# Mutating a nanobody against an Enterococcus glycosyltransferase

The target was a glycosyltransferase from Enterococcus, possibly a single domain of it.

Target sequence: MNILKSNTVTILLSTYNGEKYLVEQIESLIAQKDVEVNILVRDDGSTDATKKILSKYEKFGLIKWYTGKKLGPA

Starting nanobody, numbered sequentially along the chain: EVQLVESGGGLVQAGGSLRLSCAASGRTSGITVMGWFRQAPGKERTFVARIRIRSGRTYYADSVKGRFTISRDNAKNTVYLQMNSLKPEDTAIYYCAALALEGPSSVDDYWGQGTQVTVSS

A model of the two together, with the target as the first chain:
Amino acid sequence: MNILKSNTVTILLSTYNGEKYLVEQIESLIAQKDVEVNILVRDDGSTDATKKILSKYEKFGLIKWYTGKKLGPA
Amino acid sequence: EVQLVESGGGLVQAGGSLRLSCAASGRTSGITVMGWFRQAPGKERTFVARIRIRSGRTYYADSVKGRFTISRDNAKNTVYLQMNSLKPEDTAIYYCAALALEGPSSVDDYWGQGTQVTVSS
């Protein structure tokens, strides 16, 4: 019997120096009850607390993340 | 500040069961996730299981799926790890951990002192 009643959604985020916003953003995504959320975050070379925040969530299996190349405006 | 205290560790034969408890105290209102980690001799600490406090959703390391169950009782601030079908490779110090909001933009992790689980063959 297939009892899969909720959708699984993969959410792709990019972040750069997001320490002021990232916690609230991640918490709003993981708080959803009707959808199983898989979160993959690309960090674009942050120098603030962004990577520390990401590491805390990754430690608990709540997100996956990696550092990508920073893309300039050009 | 959050304090976490583990209990329930001990010596058990392979195939046996143990139930670990973790009581949280202090400023617990911001806790959003609680979980269990373990550190085997000579190895790094690794993830075992966590429970999201508001939703109750659980997640398990592949090595323990189907054998371990994380739960939270009706009295908030306590989580349990029911460990069944224990194997010698489950031998480790088990740490309770929590992730807690310190403000709208701030999160910290908190750790217990650990409880020893030893599984003999």

All structures and binding outcomes here were computed, not measured.

## R50V/L99V/S105K

The binder's R50, in CDR2, hydrogen-bonded to the target backbone at F60 and G61 and lay against L62. In CDR3, L99 rested on target Y57 and F60, and S105 bonded to the backbone of K20. Together, the mutations were predicted to weaken binding. Both valines touched only F60, while K105 met K20 and E24. Lost hydrogen bonds and reduced packing may both have contributed.

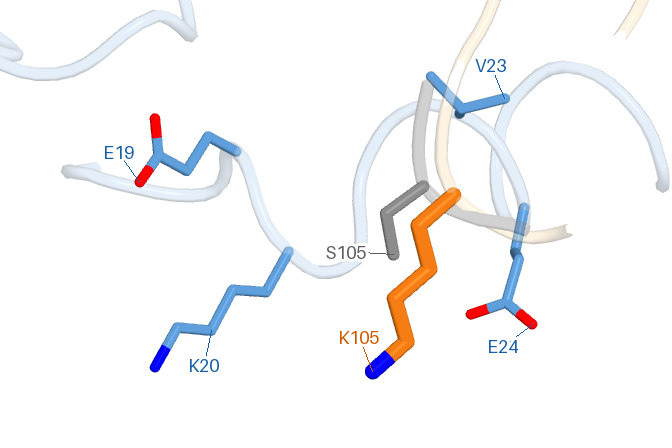
S105K near target K20 and E24, with the old side chain gray, the new one orange and target residues blue. Dashes in these pictures mark polar contacts in a single prediction; the text counts only contacts that most of the models share.

## R52L/R57S

Both CDR2 arginines formed salt bridges with target E36 and hydrogen bonds to the target backbone. R52 also lay against I30 and L62. Modelling indicated improved binding, and this design became the template, the basis for further mutations. L52 kept the hydrophobic contacts, and S57 hydrogen-bonded to E36. Two long, flexible cations were perhaps a costly way to engage one carboxylate.

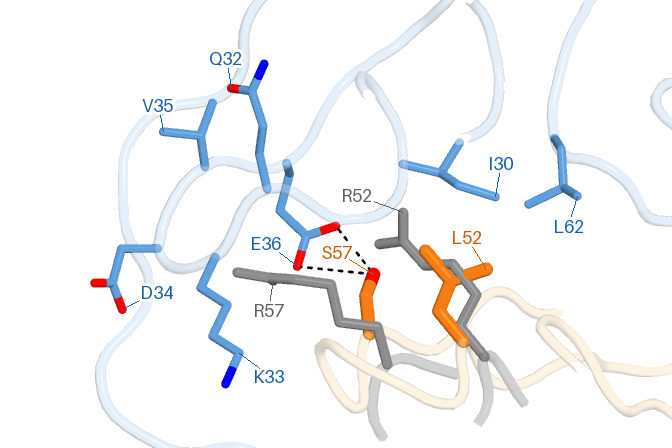
R52L/R57S beside target I30, E36 and L62.

## S55A/Y59H/D109M

In CDR2, S55 touched target K33 and Y59 touched G61. In CDR3, D109 paired with target K59 and contacted F60. The variant was expected to bind about as strongly as the template, which was retained. A55 and H59 only grazed the target, but M109 lay along K56, K59 and F60. Its packing may have offset the lost salt bridge.

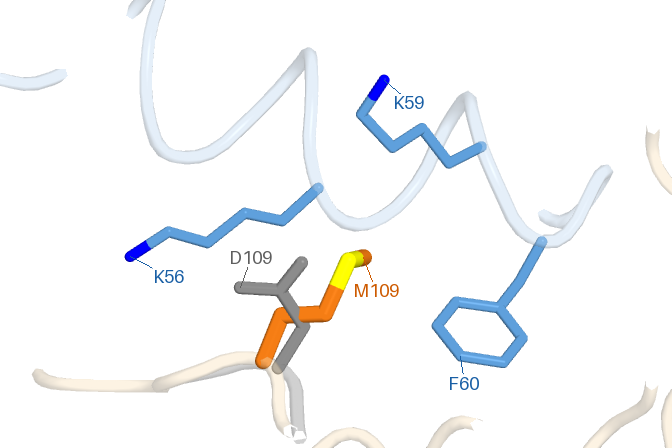
D109M with target K56, K59 and F60.

## G35P/R50S

G35, in CDR1, scarcely reached target F60, whose backbone accepted a hydrogen bond from R50. Given these mutations, the binder was predicted to bind far worse. P35 met F60, S50 made no lasting contact, and the nanobody shifted on the target. Losing the arginine anchor or constraining the backbone with proline could each explain the movement.

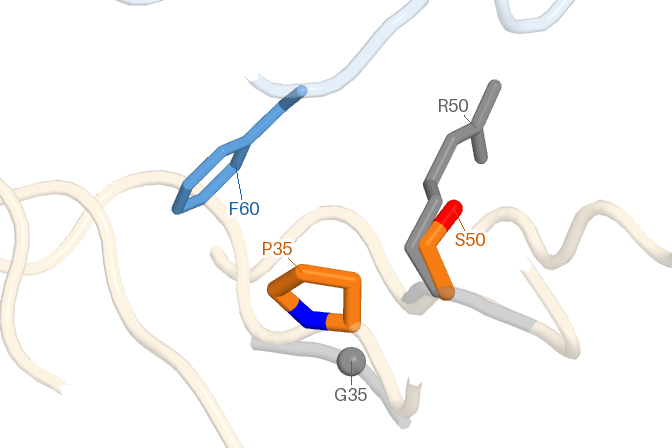
G35P/R50S near target F60, with the old binder superimposed on the new pose.

## V33L/V107P/D108L

V33, in CDR1, touched target F60 and L62. In CDR3, V107 rested on V23 and Y57, and D108 paired with K56. Computed affinity was lower than the template's. L33 lost L62 and L108 gave up the salt bridge, while P107 kept valine's contacts. Removing a charge partner for the lysine was one plausible cost, although binder D109 took over the pairing.

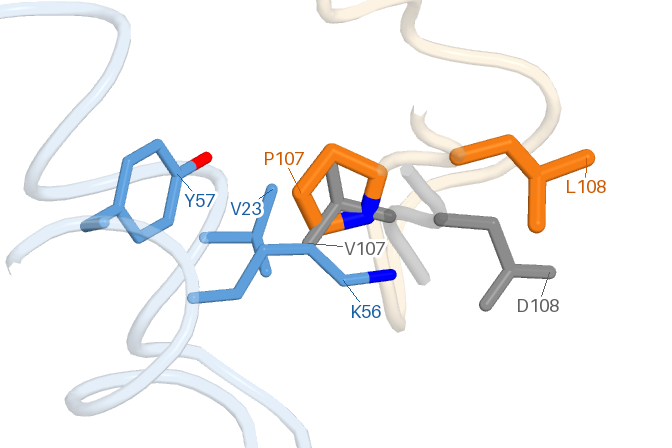
V107P/D108L beside target V23, K56 and Y57.

## T32S/P104R/V107P

T32, in CDR1, packed against and hydrogen-bonded to target E27. P104, in CDR3, skimmed V23 and E24, and V107 lay on V23 and Y57. The prediction was that these mutations made the binder worse. S32 kept only the hydrogen bond, R104 found no stable partner, and P107 preserved the old contacts. Binder S105 lost its packing against K20, as in the previous design containing V107P, hinting that proline altered the loop.

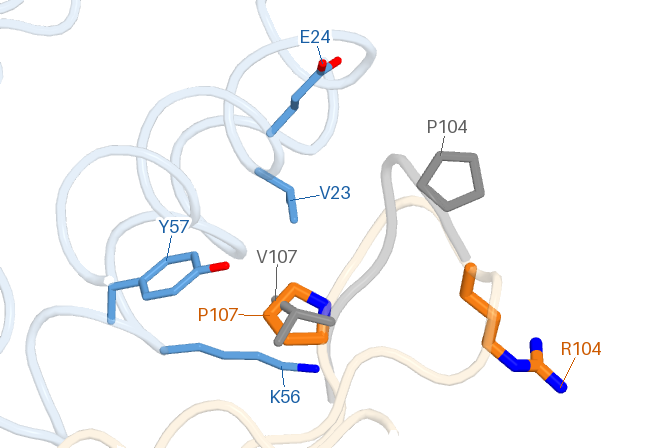
P104R/V107P near target V23, E24, K56 and Y57.

## P104R

Here P104, with its marginal contact to target V23 and E24, was replaced alone. Modelled binding was essentially unaltered, and the template stayed. Arginine reached these residues just as faintly, so it was unlikely to explain the preceding loss by itself.

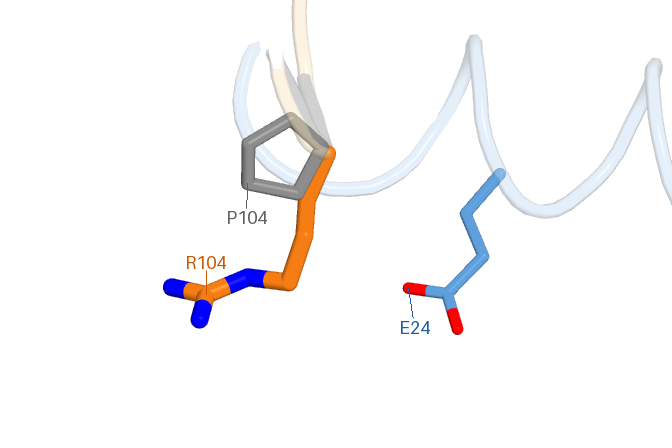
P104R near target E24.

## V33A/P104R/S105T

V33 contacted target F60 and L62, P104 hardly met the target, and S105 bonded to the backbone of K20. This variant was predicted to bind more strongly and became the template. A33 withdrew from most contact, T105 lay against K20, and R104 formed a salt bridge with E24. Binder D109 also gained a salt bridge with K56. Because P104R alone had been neutral, the gain presumably required at least one of the other mutations.

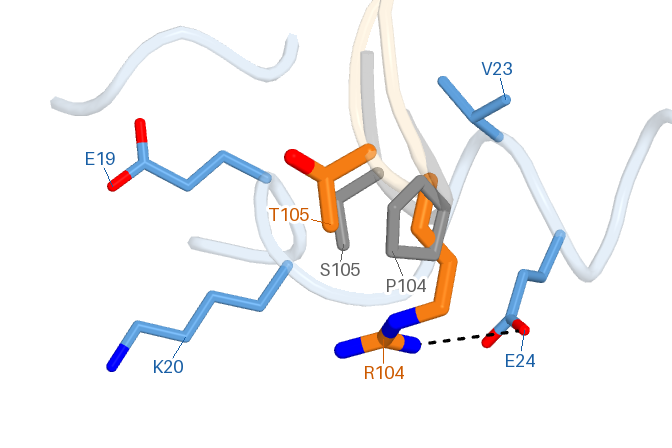
P104R/S105T beside target K20 and E24.

## L99S

L99 lay against the aromatic rings of target Y57 and F60. With serine there, the binder was expected to bind much worse. S99 reached only F60, and binder R50 lost its hydrogen bond to that residue's backbone. A small polar side chain evidently could not replace leucine on this hydrophobic patch.

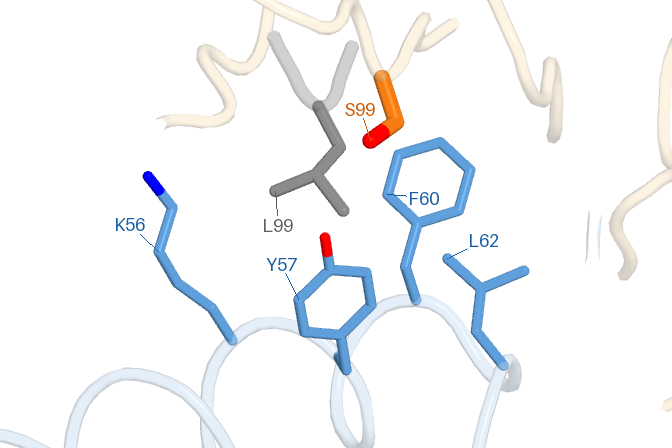
L99S among target K56, Y57, F60 and L62.

## T32S

T32 both touched and hydrogen-bonded to target E27. The variant's computed affinity matched the template's, so threonine stayed. Serine kept the hydrogen bond without the packing, suggesting that the methyl group mattered little. This also left V107P as the likeliest liability in T32S/P104R/V107P, although that design had a different template.

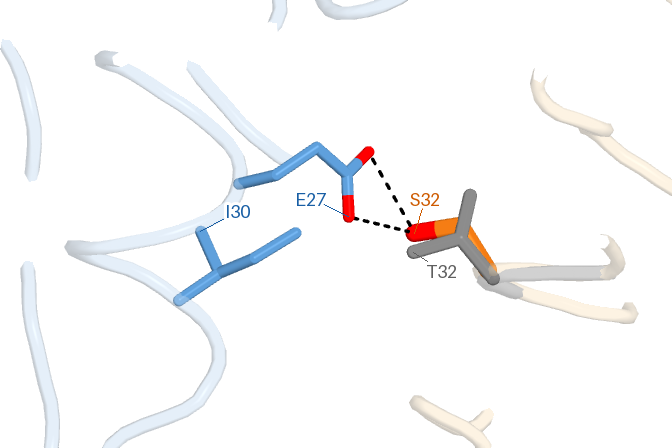
T32S with target E27 and I30.

## T32G/R50K/Y59W

T32 bonded to target E27, R50 bonded to the backbone of F60 and G61, and Y59 rested on G61. These mutations made predicted binding far weaker. G32 lost E27, K50 reproduced arginine's contacts, and W59 reached E36 instead of G61. Elsewhere, binder F47 left F60 and R104 lost its salt bridge. The missing hydroxyl or the bulky tryptophan may have been responsible, and lysine could not be excluded.

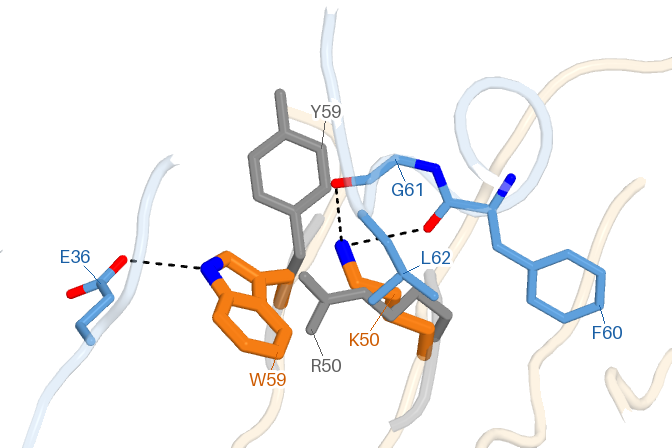
R50K/Y59W near target E36, F60, G61 and L62.

## L52A

L52 sat against target I30 and L62. Modelling showed improved binding with alanine, and this design became the template. A52 only brushed those residues, but binder S55 exchanged its K33 contact for packing on A31 and a hydrogen bond to the backbone of I30. The smaller side chain probably let CDR2 settle more favorably.

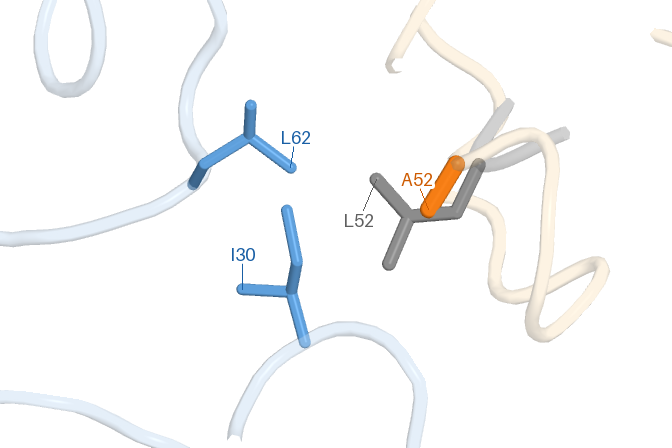
L52A beside target I30 and L62.

## A97M

A97, at the base of CDR3, touched target F60. The methionine variant was predicted to bind less strongly. M97 reached K59 as well as F60, but binder L99 lost a contact with K56. The longer side chain may have crowded an already filled space.

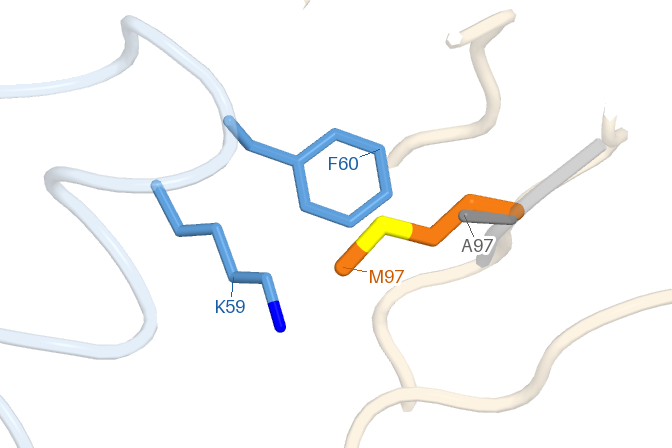
A97M with target K59 and F60.

## L99M/V107F

L99 contacted target K56, Y57 and F60, and V107 contacted V23, K56 and Y57. Given both mutations, the binder was expected to bind far worse. M99 exchanged K56 for L62, while F107 kept valine's partners. Binder D108 and D109 both lost their salt bridges with K56, and R50 lost its bond to F60. The reshaped hydrophobic pair apparently disturbed the surrounding polar contacts.

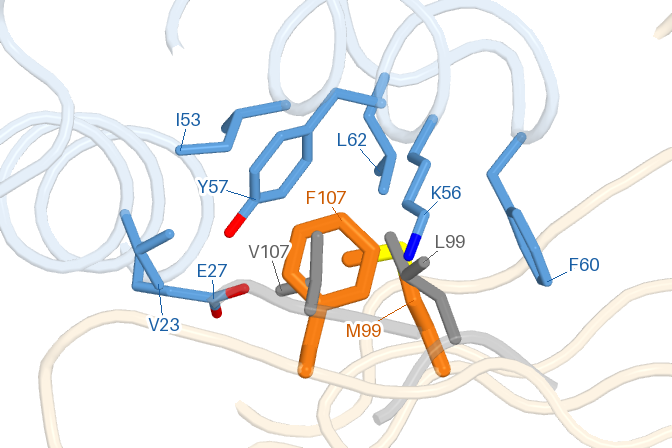
L99M/V107F among target V23, K56, Y57, F60 and L62.

## R50K/L99P

R50 bonded to the target backbone at F60 and G61, and L99 covered K56, Y57 and F60. Computed affinity fell far below the template's. No reliable binding arrangement emerged, so contacts could not explain the result. Proline might have distorted CDR3, but its effect was not separated from that of lysine.

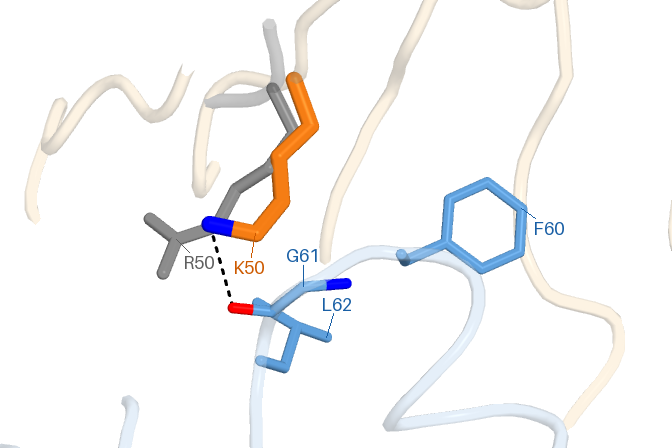
R50K near target F60, G61 and L62.

## L99I/L101V/D109G

In CDR3, L99 lay on target K56, Y57 and F60, L101 touched E27, and D109 paired with K56 and K59. The mutations were predicted to weaken binding greatly. I99 traded K56 for L62, V101 added V23, and G109 lost both salt bridges. Since D109M had been tolerated in an earlier combination, lost charge may not have been the whole explanation. Glycine also removed packing, and isoleucine changed the shape at position 99.

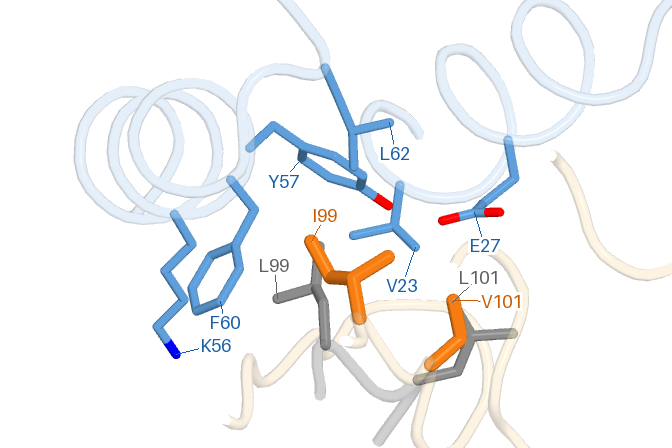
L99I/L101V among target V23, E27, Y57, F60 and L62.

## A33I/R50F

A33 made only slight contact with target F60 and L62, while R50 bonded to the backbone of F60 and G61. Modelled binding was severely impaired. I33 met I30 and L62, and F50 touched L62, but a phenyl ring could not donate arginine's hydrogen bonds. Binder F37 and F47 lost contacts with K59 and F60, respectively, suggesting that the added bulk also fitted poorly.

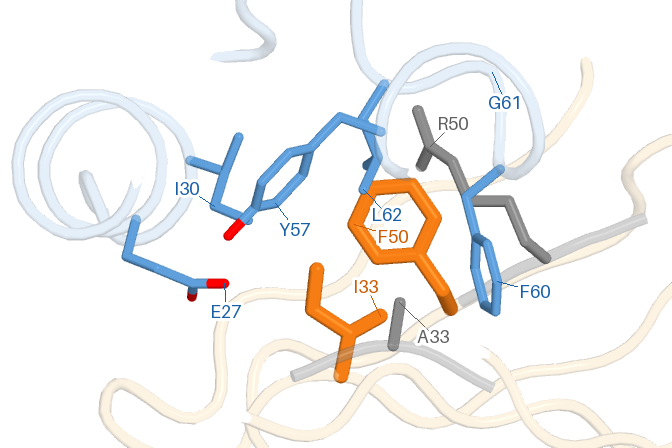
A33I/R50F near target I30, F60, G61 and L62.

## The final design and what the target favors

The best design carried V33A/R52A/R57S/P104R/S105T. It was predicted to bind far better than the starting nanobody, with a confidently modelled interface.

Final sequence: EVQLVESGGGLVQAGGSLRLSCAASGRTSGITAMGWFRQAPGKERTFVARIAIRSGSTYYADSVKGRFTISRDNAKNTVYLQMNSLKPEDTAIYYCAALALEGRTSVDDYWGQGTQVTVSS

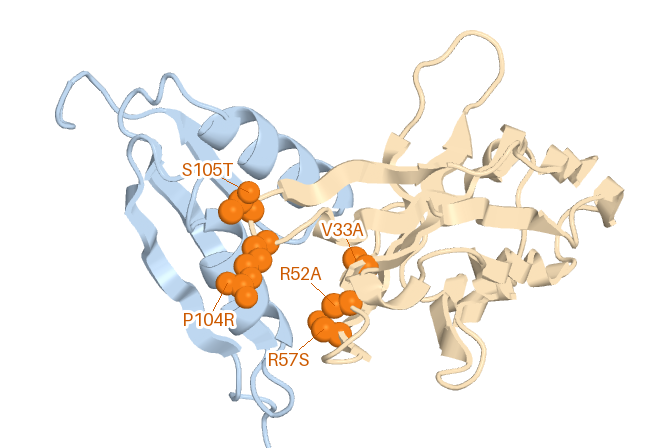
The final complex, with the target pale blue, the binder pale orange and side chains that differ from the start shown as orange spheres.

The predictions favored hydrophobic side chains of closely matched size around target Y57 and F60: leucine at binder position 99, alanine at 97 and valine at 107, supported by framework F37 and F47. L99S alone was very damaging, and A97M alone was plainly so.

Polar contacts surrounded this patch. The predictions favored keeping R50 for the backbone of target F60 and G61, since every design that replaced it fared worse, though always alongside other mutations. A hydroxyl at binder position 32 suited E27, and serine at 57 suited E36. Binder D108 and D109 complemented K56 and K59, with W111 also resting on K59. The salt bridge from R104 to E24 appeared dispensable, as it was not a steady feature of the final interface.

Near target I30 and L62, the predictions favored small residues: alanine at binder position 52 and, less certainly, at 33. They argued against added bulk around F60, the loss of leucine at 99, and combinations placing proline at 35, 99 or 107.